The target was a PqqD family protein from Thermodesulfobacteriota.

Target sequence: MLFRKKTPATPSPQDRRHALACIPVRNPEVEDEMQENGELRLSWPVEVRPWFQGVFKRFSLQQNAVITRKLQLDILGMTVWKLVDGEKSVGEIVTAFQELYQLEQREAEIAVTSFFKELGRRGLVAMRSPGE

Starting nanobody sequence: EVQLVESGGGVVQPGGSLRLSCAASGSINNFVLMYWYRQAAGIERELIATIDSEDLTEYVDSVKGRFTISRDNSENTMYLQMNSLRAEDTGLYYCAAFIIRNFRLWRYWGQGTLVTVSS

A model of the two together, with the target as the first chain:
């Protein structure tokens, strides 16, 4: 059977509870640098390797073997990034973010989870399930 | 840059219905959350209903089953259908919206529309 279950169009309460209980962990290869405009730049290597031989063309620099990806975070994204310590759950980060910016709980939850979706899609954070 | 304007408030008898509208001056396709607050005299503002970009809705217990939030992206408008109104529902009703893009947040607020439930 190719499918174990359908992905629900509307997240269940159990899906929400599980997502909030996960613990984000930073990609250790990410470097950050404060910019003059008060924003944080994240930089990390992405390896693109020809599957065939793993040998890169020497002098063409079409050795697209390693490229540096960059992402700019404003103060809010930077705040979320700085709250990732490998110990706080998403829900704990939501609470901290809510208090810092005096947001409603639902606003903070959507903001933080949206930031983590963006960070995860780019490989900047991973989620550890509770009980791992 | 985006303005939200509420309408549809008024005076209604207990048990009656009203439909509030929240019209945006621009597209609401990018809104990740739209919502209604209410504020009665002498009481803190209360978030009562939310709708997200996937049309998932949430309500505070006091309005569940009586109020329905919805939106129409083609009209750039959010609605609050309020049925079985009670005196406790009297207050100023605000709409709000929330956008997240490129790790930045934008919040937009309406000016409010008054709902009075009285005999």
């Amino acid at each position: 059977m190719l499918f174990r279950k359908k992905t629900p169009a509307t997240p269940s309460p159990q899906d929400r509870r599980h997502a909030l209980a996960c613990i984000p962990v930073r990609n250790p290869e990410v470097e950050d640098e404060m910019q003059e405009n008060g924003e944080l730049r994240l930089s990390w290597p992405v390896e693109v390797r020809p599957w065939f031989q793993g040998v890169f063309k020497r002098f063409s620099l079409q050795q697209n073997a390693v490229i540096t990806r960059k992402l700019q975070l404003d103060i809010l994204g930077m705040t979320v990034w700085k709250l990732v310590d490998g110990e706080k759950s998403v829900g704990e980060i939501v609470t901290a973010f809510q208090e810092l910016y005096q947001l409603e709980q639902r606003e903070a939850e959507i903001a933080v989870t949206s930031f983590f979706k963006e960070l995860g899609r780019r490989g900047l954070v991973a989620m550890r399930s509770p009980g791992e | 840059e985006v303005q939200l304007v509420e309408s549809g408030g008024g005076v209604v008898q207990p048990g009656g219905s009203l439909r509030l509208s929240c019209a945006a001056s621009g597209s609401i396709n990018n809104f990740v959350l739209m919502y209604w607050y209410r504020q009665a005299a002498g009481i803190e503002r209360e978030l009562i209903a939310t709708i997200d970009s996937e049309d998932l809705t949430e309500y505070v217990d006091s309005v569940k089953g009586r109020f329905t939030i919805s939106r129409d992206n083609s009209e750039n408008t959010m609605y609050l259908q309020m049925n079985s109104l009670r005196a406790e529902d009297t207050g100023l009703y605000y709409c709000a919206a929330f956008i997240i893009r490129n790790f930045r947040l934008w919040r937009y607020w309406g000016q409010g529309t008054l709902v009075t439930v009285s005999s």

Every structure and binding effect described here was predicted by computation rather than measured.

## Mutant 1

Changing isoleucine 100 to valine in the binder's CDR3 (numbered sequentially along the chain) was predicted to improve binding, and this mutant became the incumbent. The shorter side chain kept target Ala111 and Phe115 and traded Ile110 for Ser114, perhaps fitting this helix better. Binder Arg104 lost its contacts with target Glu39 and Asp74.

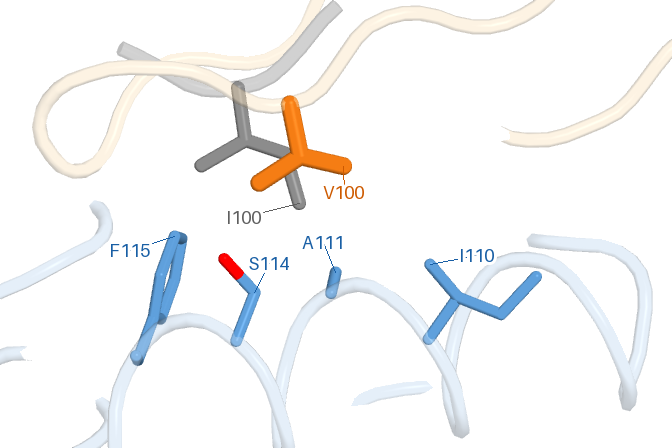
Isoleucine 100 (gray) to valine (orange), with target Ile110, Ala111, Ser114 and Phe115 in blue. Throughout, dashed lines are the polar contacts of just the one model drawn; a bond that most other predictions lack is treated as absent in the text.

## Mutant 2

Leucine 105 to glutamate, in CDR3, was strongly disfavored by the calculation. Leucine had rested against target Leu76, Phe97, Ala111 and Phe115, whereas the mutant could not be placed reliably. Burying a charge among these nonpolar residues was probably costly.

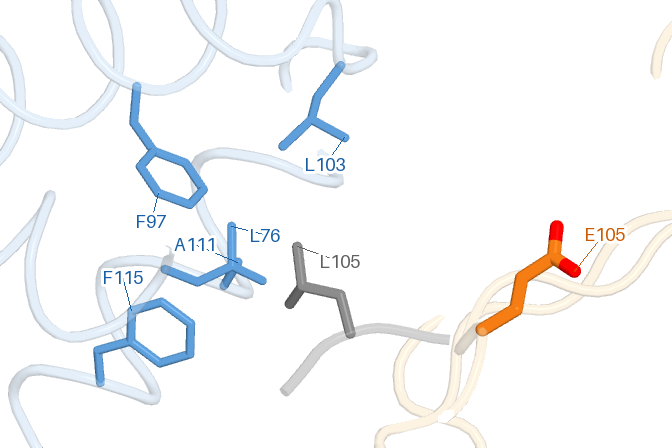
Leucine 105 to glutamate, overlaid on the earlier pose, with target Leu76, Phe97 and Phe115.

## Mutant 3

Leucine 105 to tyrosine was predicted to stabilize the complex and was carried forward. The ring retained target Leu76 and Phe97 and reached Leu103 in place of Ala111 and Phe115, suggesting that a larger aromatic group suited this hydrophobic patch.

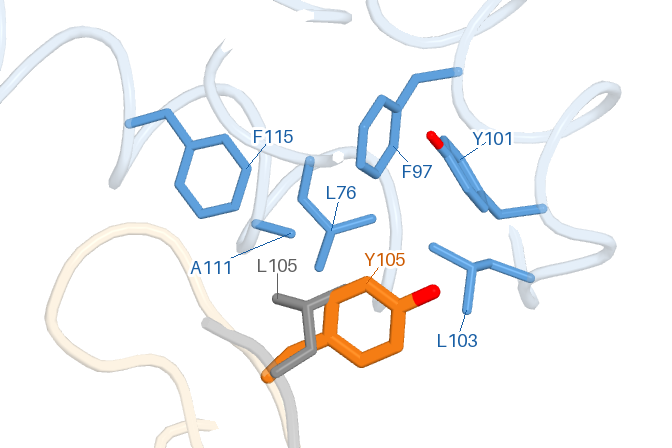
Leucine 105 to tyrosine, with target Leu76, Phe97 and Leu103.

## Mutant 4

Phenylalanine 98 to tyrosine, in CDR3, was predicted to be very harmful. Phenylalanine had lain against target Glu107 and Ala111, and no dependable pose emerged with tyrosine. The added hydroxyl may have lacked room or a polar partner.

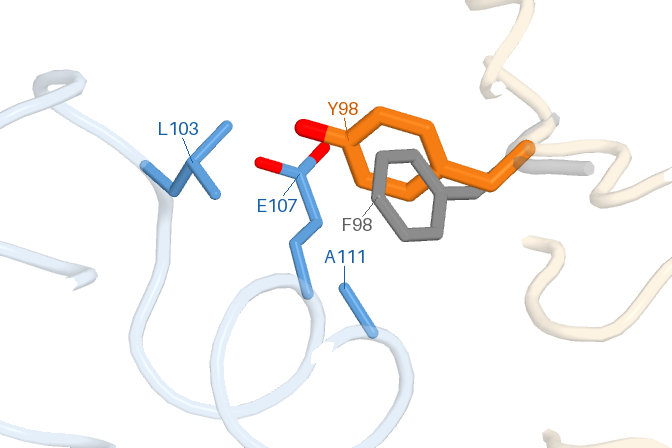
Phenylalanine 98 to tyrosine, overlaid on the earlier pose, with target Glu107 and Ala111.

## Mutant 5

A mutant combining arginine 104 to glutamate with tyrosine 105 to leucine was predicted to bind more weakly. A CDR3 salt bridge to target Asp74 gave way to neighboring negative charges, while leucine exchanged target Leu103 for Ala111 and Phe115. Repulsion was plausible, but leucine had already fared worse than tyrosine and might account for the loss.

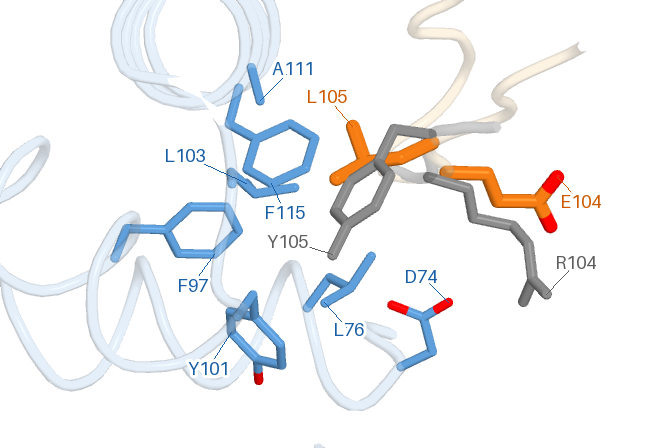
Arginine 104 to glutamate and tyrosine 105 to leucine, with target Asp74, Leu76 and Phe97.

## Mutant 6

Together, tyrosine 35 to alanine in CDR1 and tyrosine 105 to phenylalanine were predicted to impair binding severely. Alanine gave up the hydrogen bond to target Glu107, and binder Tyr37 switched its own from target Glu104 to Glu107. Phe105 left target Leu76, Phe97 and Leu103, touching only Ala111. Either substitution could have been responsible.

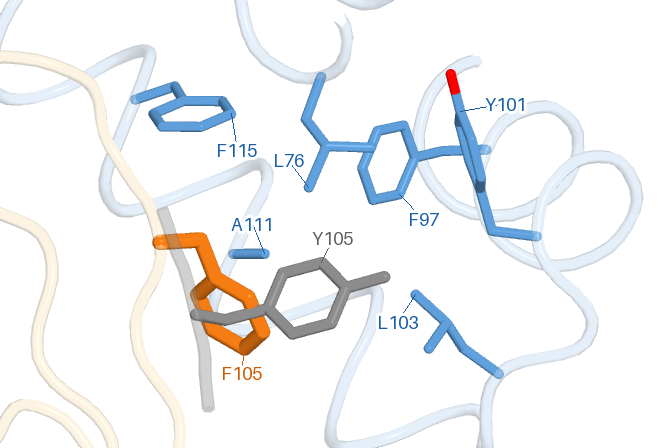
Tyrosine 105 to phenylalanine, with target Leu76, Phe97, Leu103 and Ala111.

## Mutant 7

Pairing phenylalanine 103 to leucine with tyrosine 105 to phenylalanine, both in CDR3, was predicted to be harmless but no better, so the incumbent stayed. Leucine preserved contacts with target Leu71, Leu73, Phe115, Glu118 and Leu119, and Phe105 lay against Leu76, Gly77, Ala111 and Phe115. Gains that included backbone hydrogen bonds to target Glu118 and Asp74 may have offset losses such as binder Arg104's salt bridge.

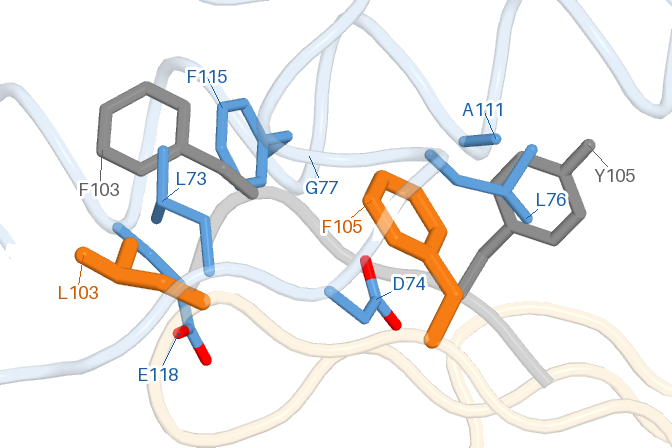
Phenylalanine 103 to leucine and tyrosine 105 to phenylalanine, the old binder overlaid on the new pose, with target Leu73, Asp74, Phe115 and Glu118.

## Mutant 8

Phenylalanine 98 to arginine was predicted to destabilize the complex greatly. No credible binding arrangement was found once the ring against target Glu107 and Ala111 was replaced. Alongside the tyrosine result, this suggested a snug site intolerant of longer, more polar groups.

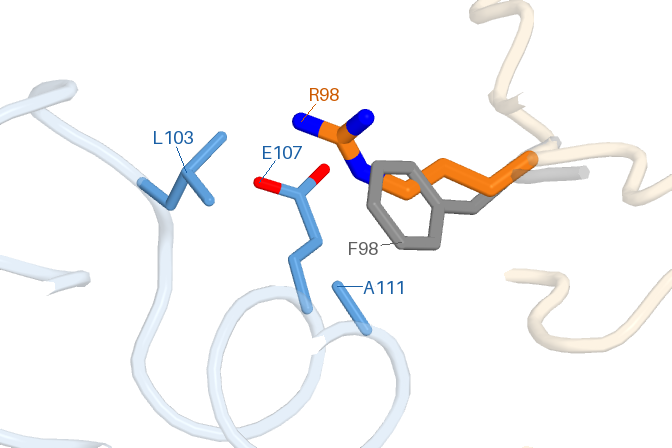
Phenylalanine 98 to arginine, overlaid on the earlier pose, with target Glu107 and Ala111.

## Mutant 9

Glutamate 54 to tyrosine in CDR2, combined with asparagine 102 to glycine in CDR3, was favored by the calculation, and both substitutions were kept. Neither original residue had made a consistent contact. Tyr54 met target Thr10 and Pro11, a loop surface plausibly suited to a flat ring, while Gly102 grazed target Phe115 and Glu118. Their contributions were not separated.

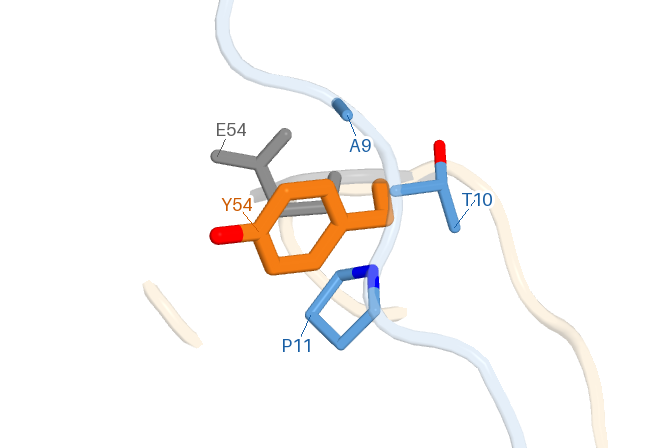
Glutamate 54 to tyrosine, with target Ala9, Thr10 and Pro11.

## Mutant 10

Leucine 56 to isoleucine, in CDR2, left predicted binding essentially unchanged and was not retained. Isoleucine touched target Thr10 where leucine had no persistent contact, but this apparently added little.

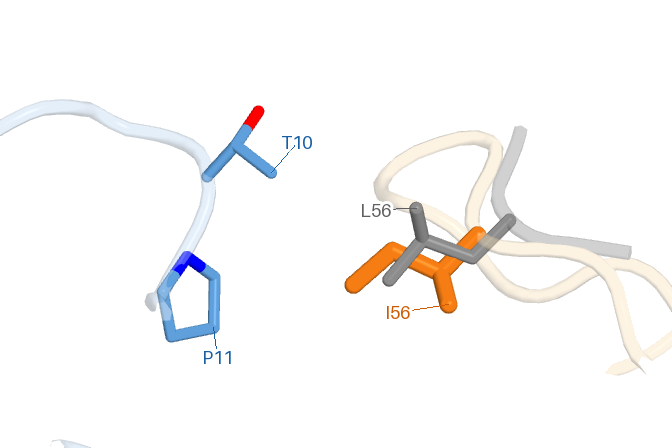
Leucine 56 to isoleucine, with target Thr10 and Pro11.

## Mutant 11

With glycine 102 to serine and tyrosine 105 to leucine, the nanobody was predicted to bind far more weakly. Serine lost glycine's light contact with target Phe115 and Glu118, and leucine traded target Phe97 and Leu103 for Ala111 and Phe115. Losing the ring probably contributed, and serine may also have restricted a loop shape that glycine allowed.

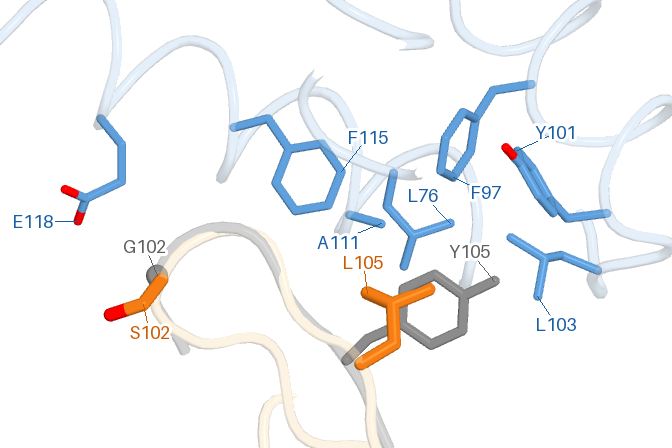
Glycine 102 to serine and tyrosine 105 to leucine, with target Phe97, Leu103, Phe115 and Glu118.

## Mutant 12

Arginine 107 to leucine, in the binder's CDR3, was predicted to impair binding sharply. Arginine had formed a salt bridge with target Glu107, and the mutant's placement was uncertain. A nonpolar side chain presumably left that carboxylate poorly compensated.

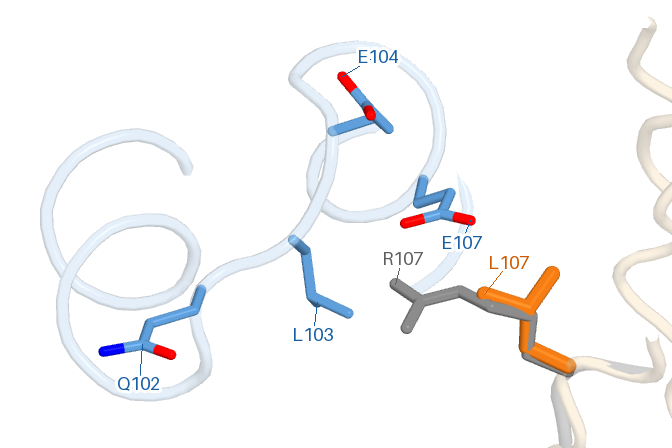
Arginine 107 to leucine, overlaid on the earlier pose, with target Glu104 and Glu107.

## Mutant 13

Arginine 107 to asparagine was disfavored by the calculation, though less heavily than leucine. A hydrogen bond to target Glu107 replaced the salt bridge, and binder Tyr37 lost its hydrogen bond to target Glu104. A neutral polar group seemed only a partial replacement for the charge.

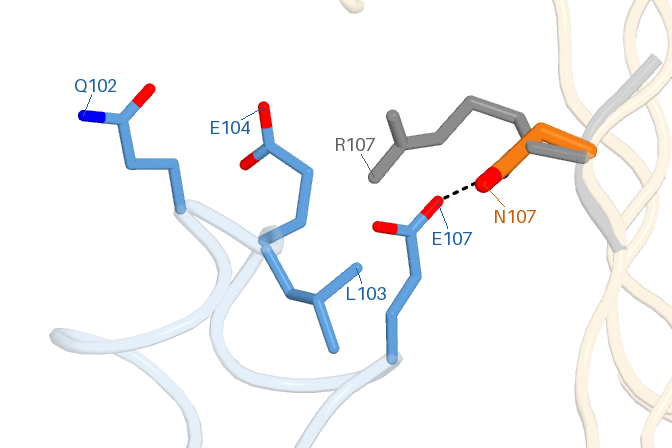
Arginine 107 to asparagine, with target Glu104 and Glu107.

## Mutant 14

Leucine 33 to tyrosine in CDR1, together with phenylalanine 103 to methionine, was predicted to be highly harmful. Tyrosine added target Glu107 to existing contacts with Arg106 and Ile110. Methionine kept target Leu73, Phe115 and Leu119 but lost Leu71, Gly77 and Glu118. Crowding at the first site or sparser packing at the second could explain the result.

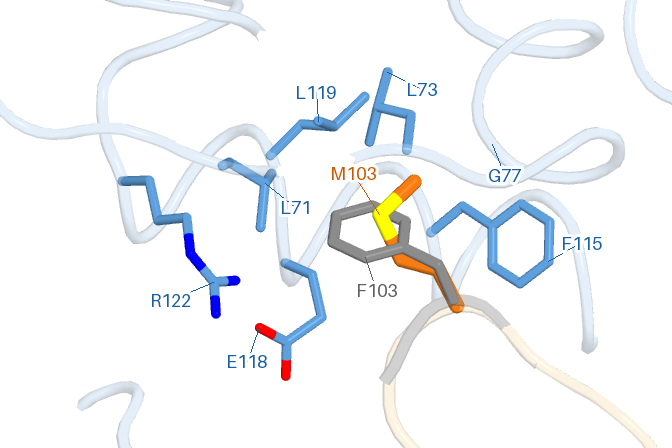
Phenylalanine 103 to methionine, with target Leu71, Leu73, Phe115 and Leu119.

## Mutant 15

Valine 32 to aspartate, in CDR1, was predicted to be helpful and joined the incumbent. Both side chains touched target Ile110, so the local contact did not explain the gain. The benefit may have been indirect: binder Glu58 gained a salt bridge to target Arg16, while binder Leu56 and Val100 reached target Thr10 and Ile110, respectively.

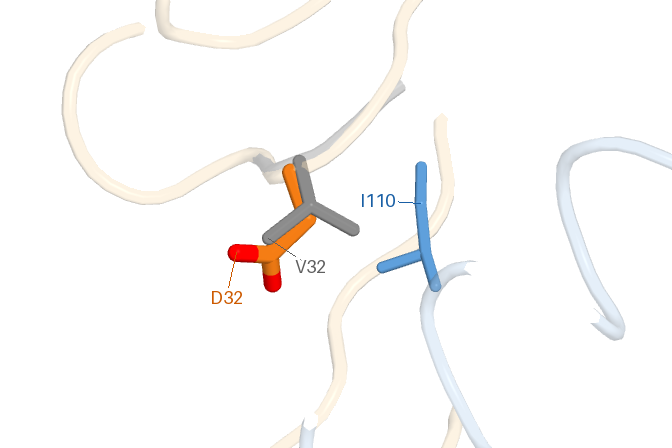
Valine 32 to aspartate, with target Ile110.

## Mutant 16

Glycine 102 to valine plus arginine 107 to asparagine was predicted to destabilize the complex severely. Valine pressed against target Glu118, binder Val100 lost target Phe115, and the salt bridge to target Glu107 again became a hydrogen bond. Asparagine alone had cost less in an earlier incumbent, suggesting an added penalty for replacing glycine.

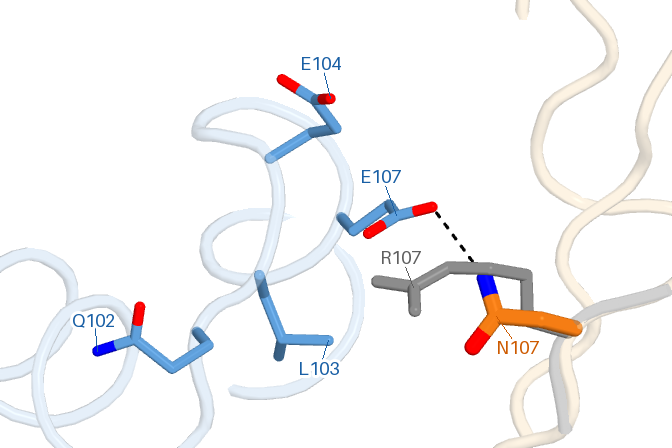
Arginine 107 to asparagine, with target Leu103, Glu104 and Glu107.

## Mutant 17

Leucine 33 to glutamine was predicted to impair binding. Glutamine still met target Arg106 and Ile110, but its amide probably suited their hydrocarbon surfaces less well. Elsewhere, the salt bridge to target Arg16 disappeared, as did packing by binder Tyr37 and Leu56 against target Glu104 and Thr10.

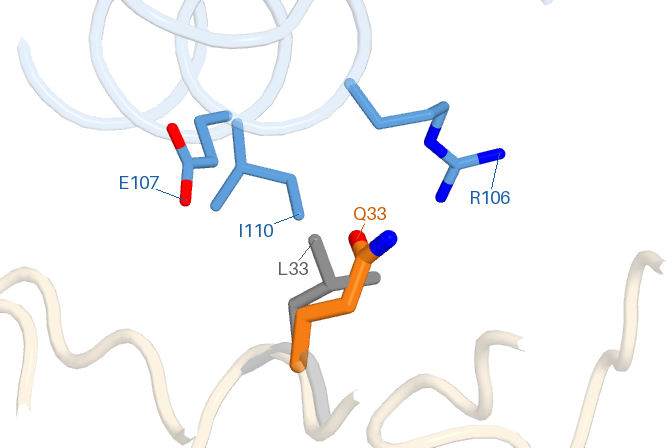
Leucine 33 to glutamine, with target Arg106, Glu107 and Ile110.

## Final design and target preferences

Mutant 15 was the best design and was predicted to bind far more tightly than the start. It carried valine 32 to aspartate, glutamate 54 to tyrosine, isoleucine 100 to valine, asparagine 102 to glycine and leucine 105 to tyrosine.

Final sequence: EVQLVESGGGVVQPGGSLRLSCAASGSINNFDLMYWYRQAAGIERELIATIDSYDLTEYVDSVKGRFTISRDNSENTMYLQMNSLRAEDTGLYYCAAFIVRGFRYWRYWGQGTLVTVSS

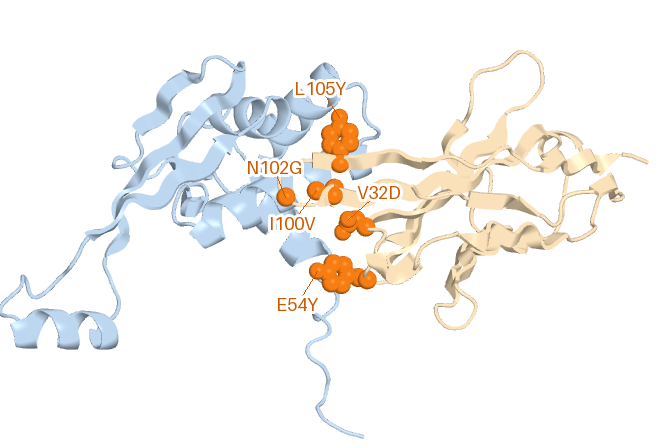
The final complex, with the target pale blue, the binder pale orange and side chains differing from the start as orange spheres.

The predictions favored a CDR3 that covered the target's hydrophobic surface: Phe98 against target Ala111, a compact Val100 along the same helix, a bulky nonpolar residue at 103 against target Leu71, Leu73 and Phe115, and Tyr105 against target Leu76, Phe97 and Leu103. Outside CDR3, they preferred nonpolar Leu33 beside target Ile110. They also favored binder Asp32 and, as a pair, Tyr54 and Gly102.

Polar partners completed the modelled interface. Binder Arg107 and Tyr35 engaged target Glu107, and framework Tyr37 hydrogen-bonded to target Glu104. Binder Arg104, Asp52 and Glu58 formed salt bridges with target Asp74, Arg106 and Arg16, respectively, although none of these three was tested alone.

The calculation argued against glutamate at binder position 105, tyrosine or arginine at 98, glutamine at 33 and loss of the positive charge at 107. Alanine at 35, tyrosine at 33, methionine at 103, glutamate at 104 and serine or valine at 102 appeared only in disfavored pairs, so the case for avoiding each was less certain.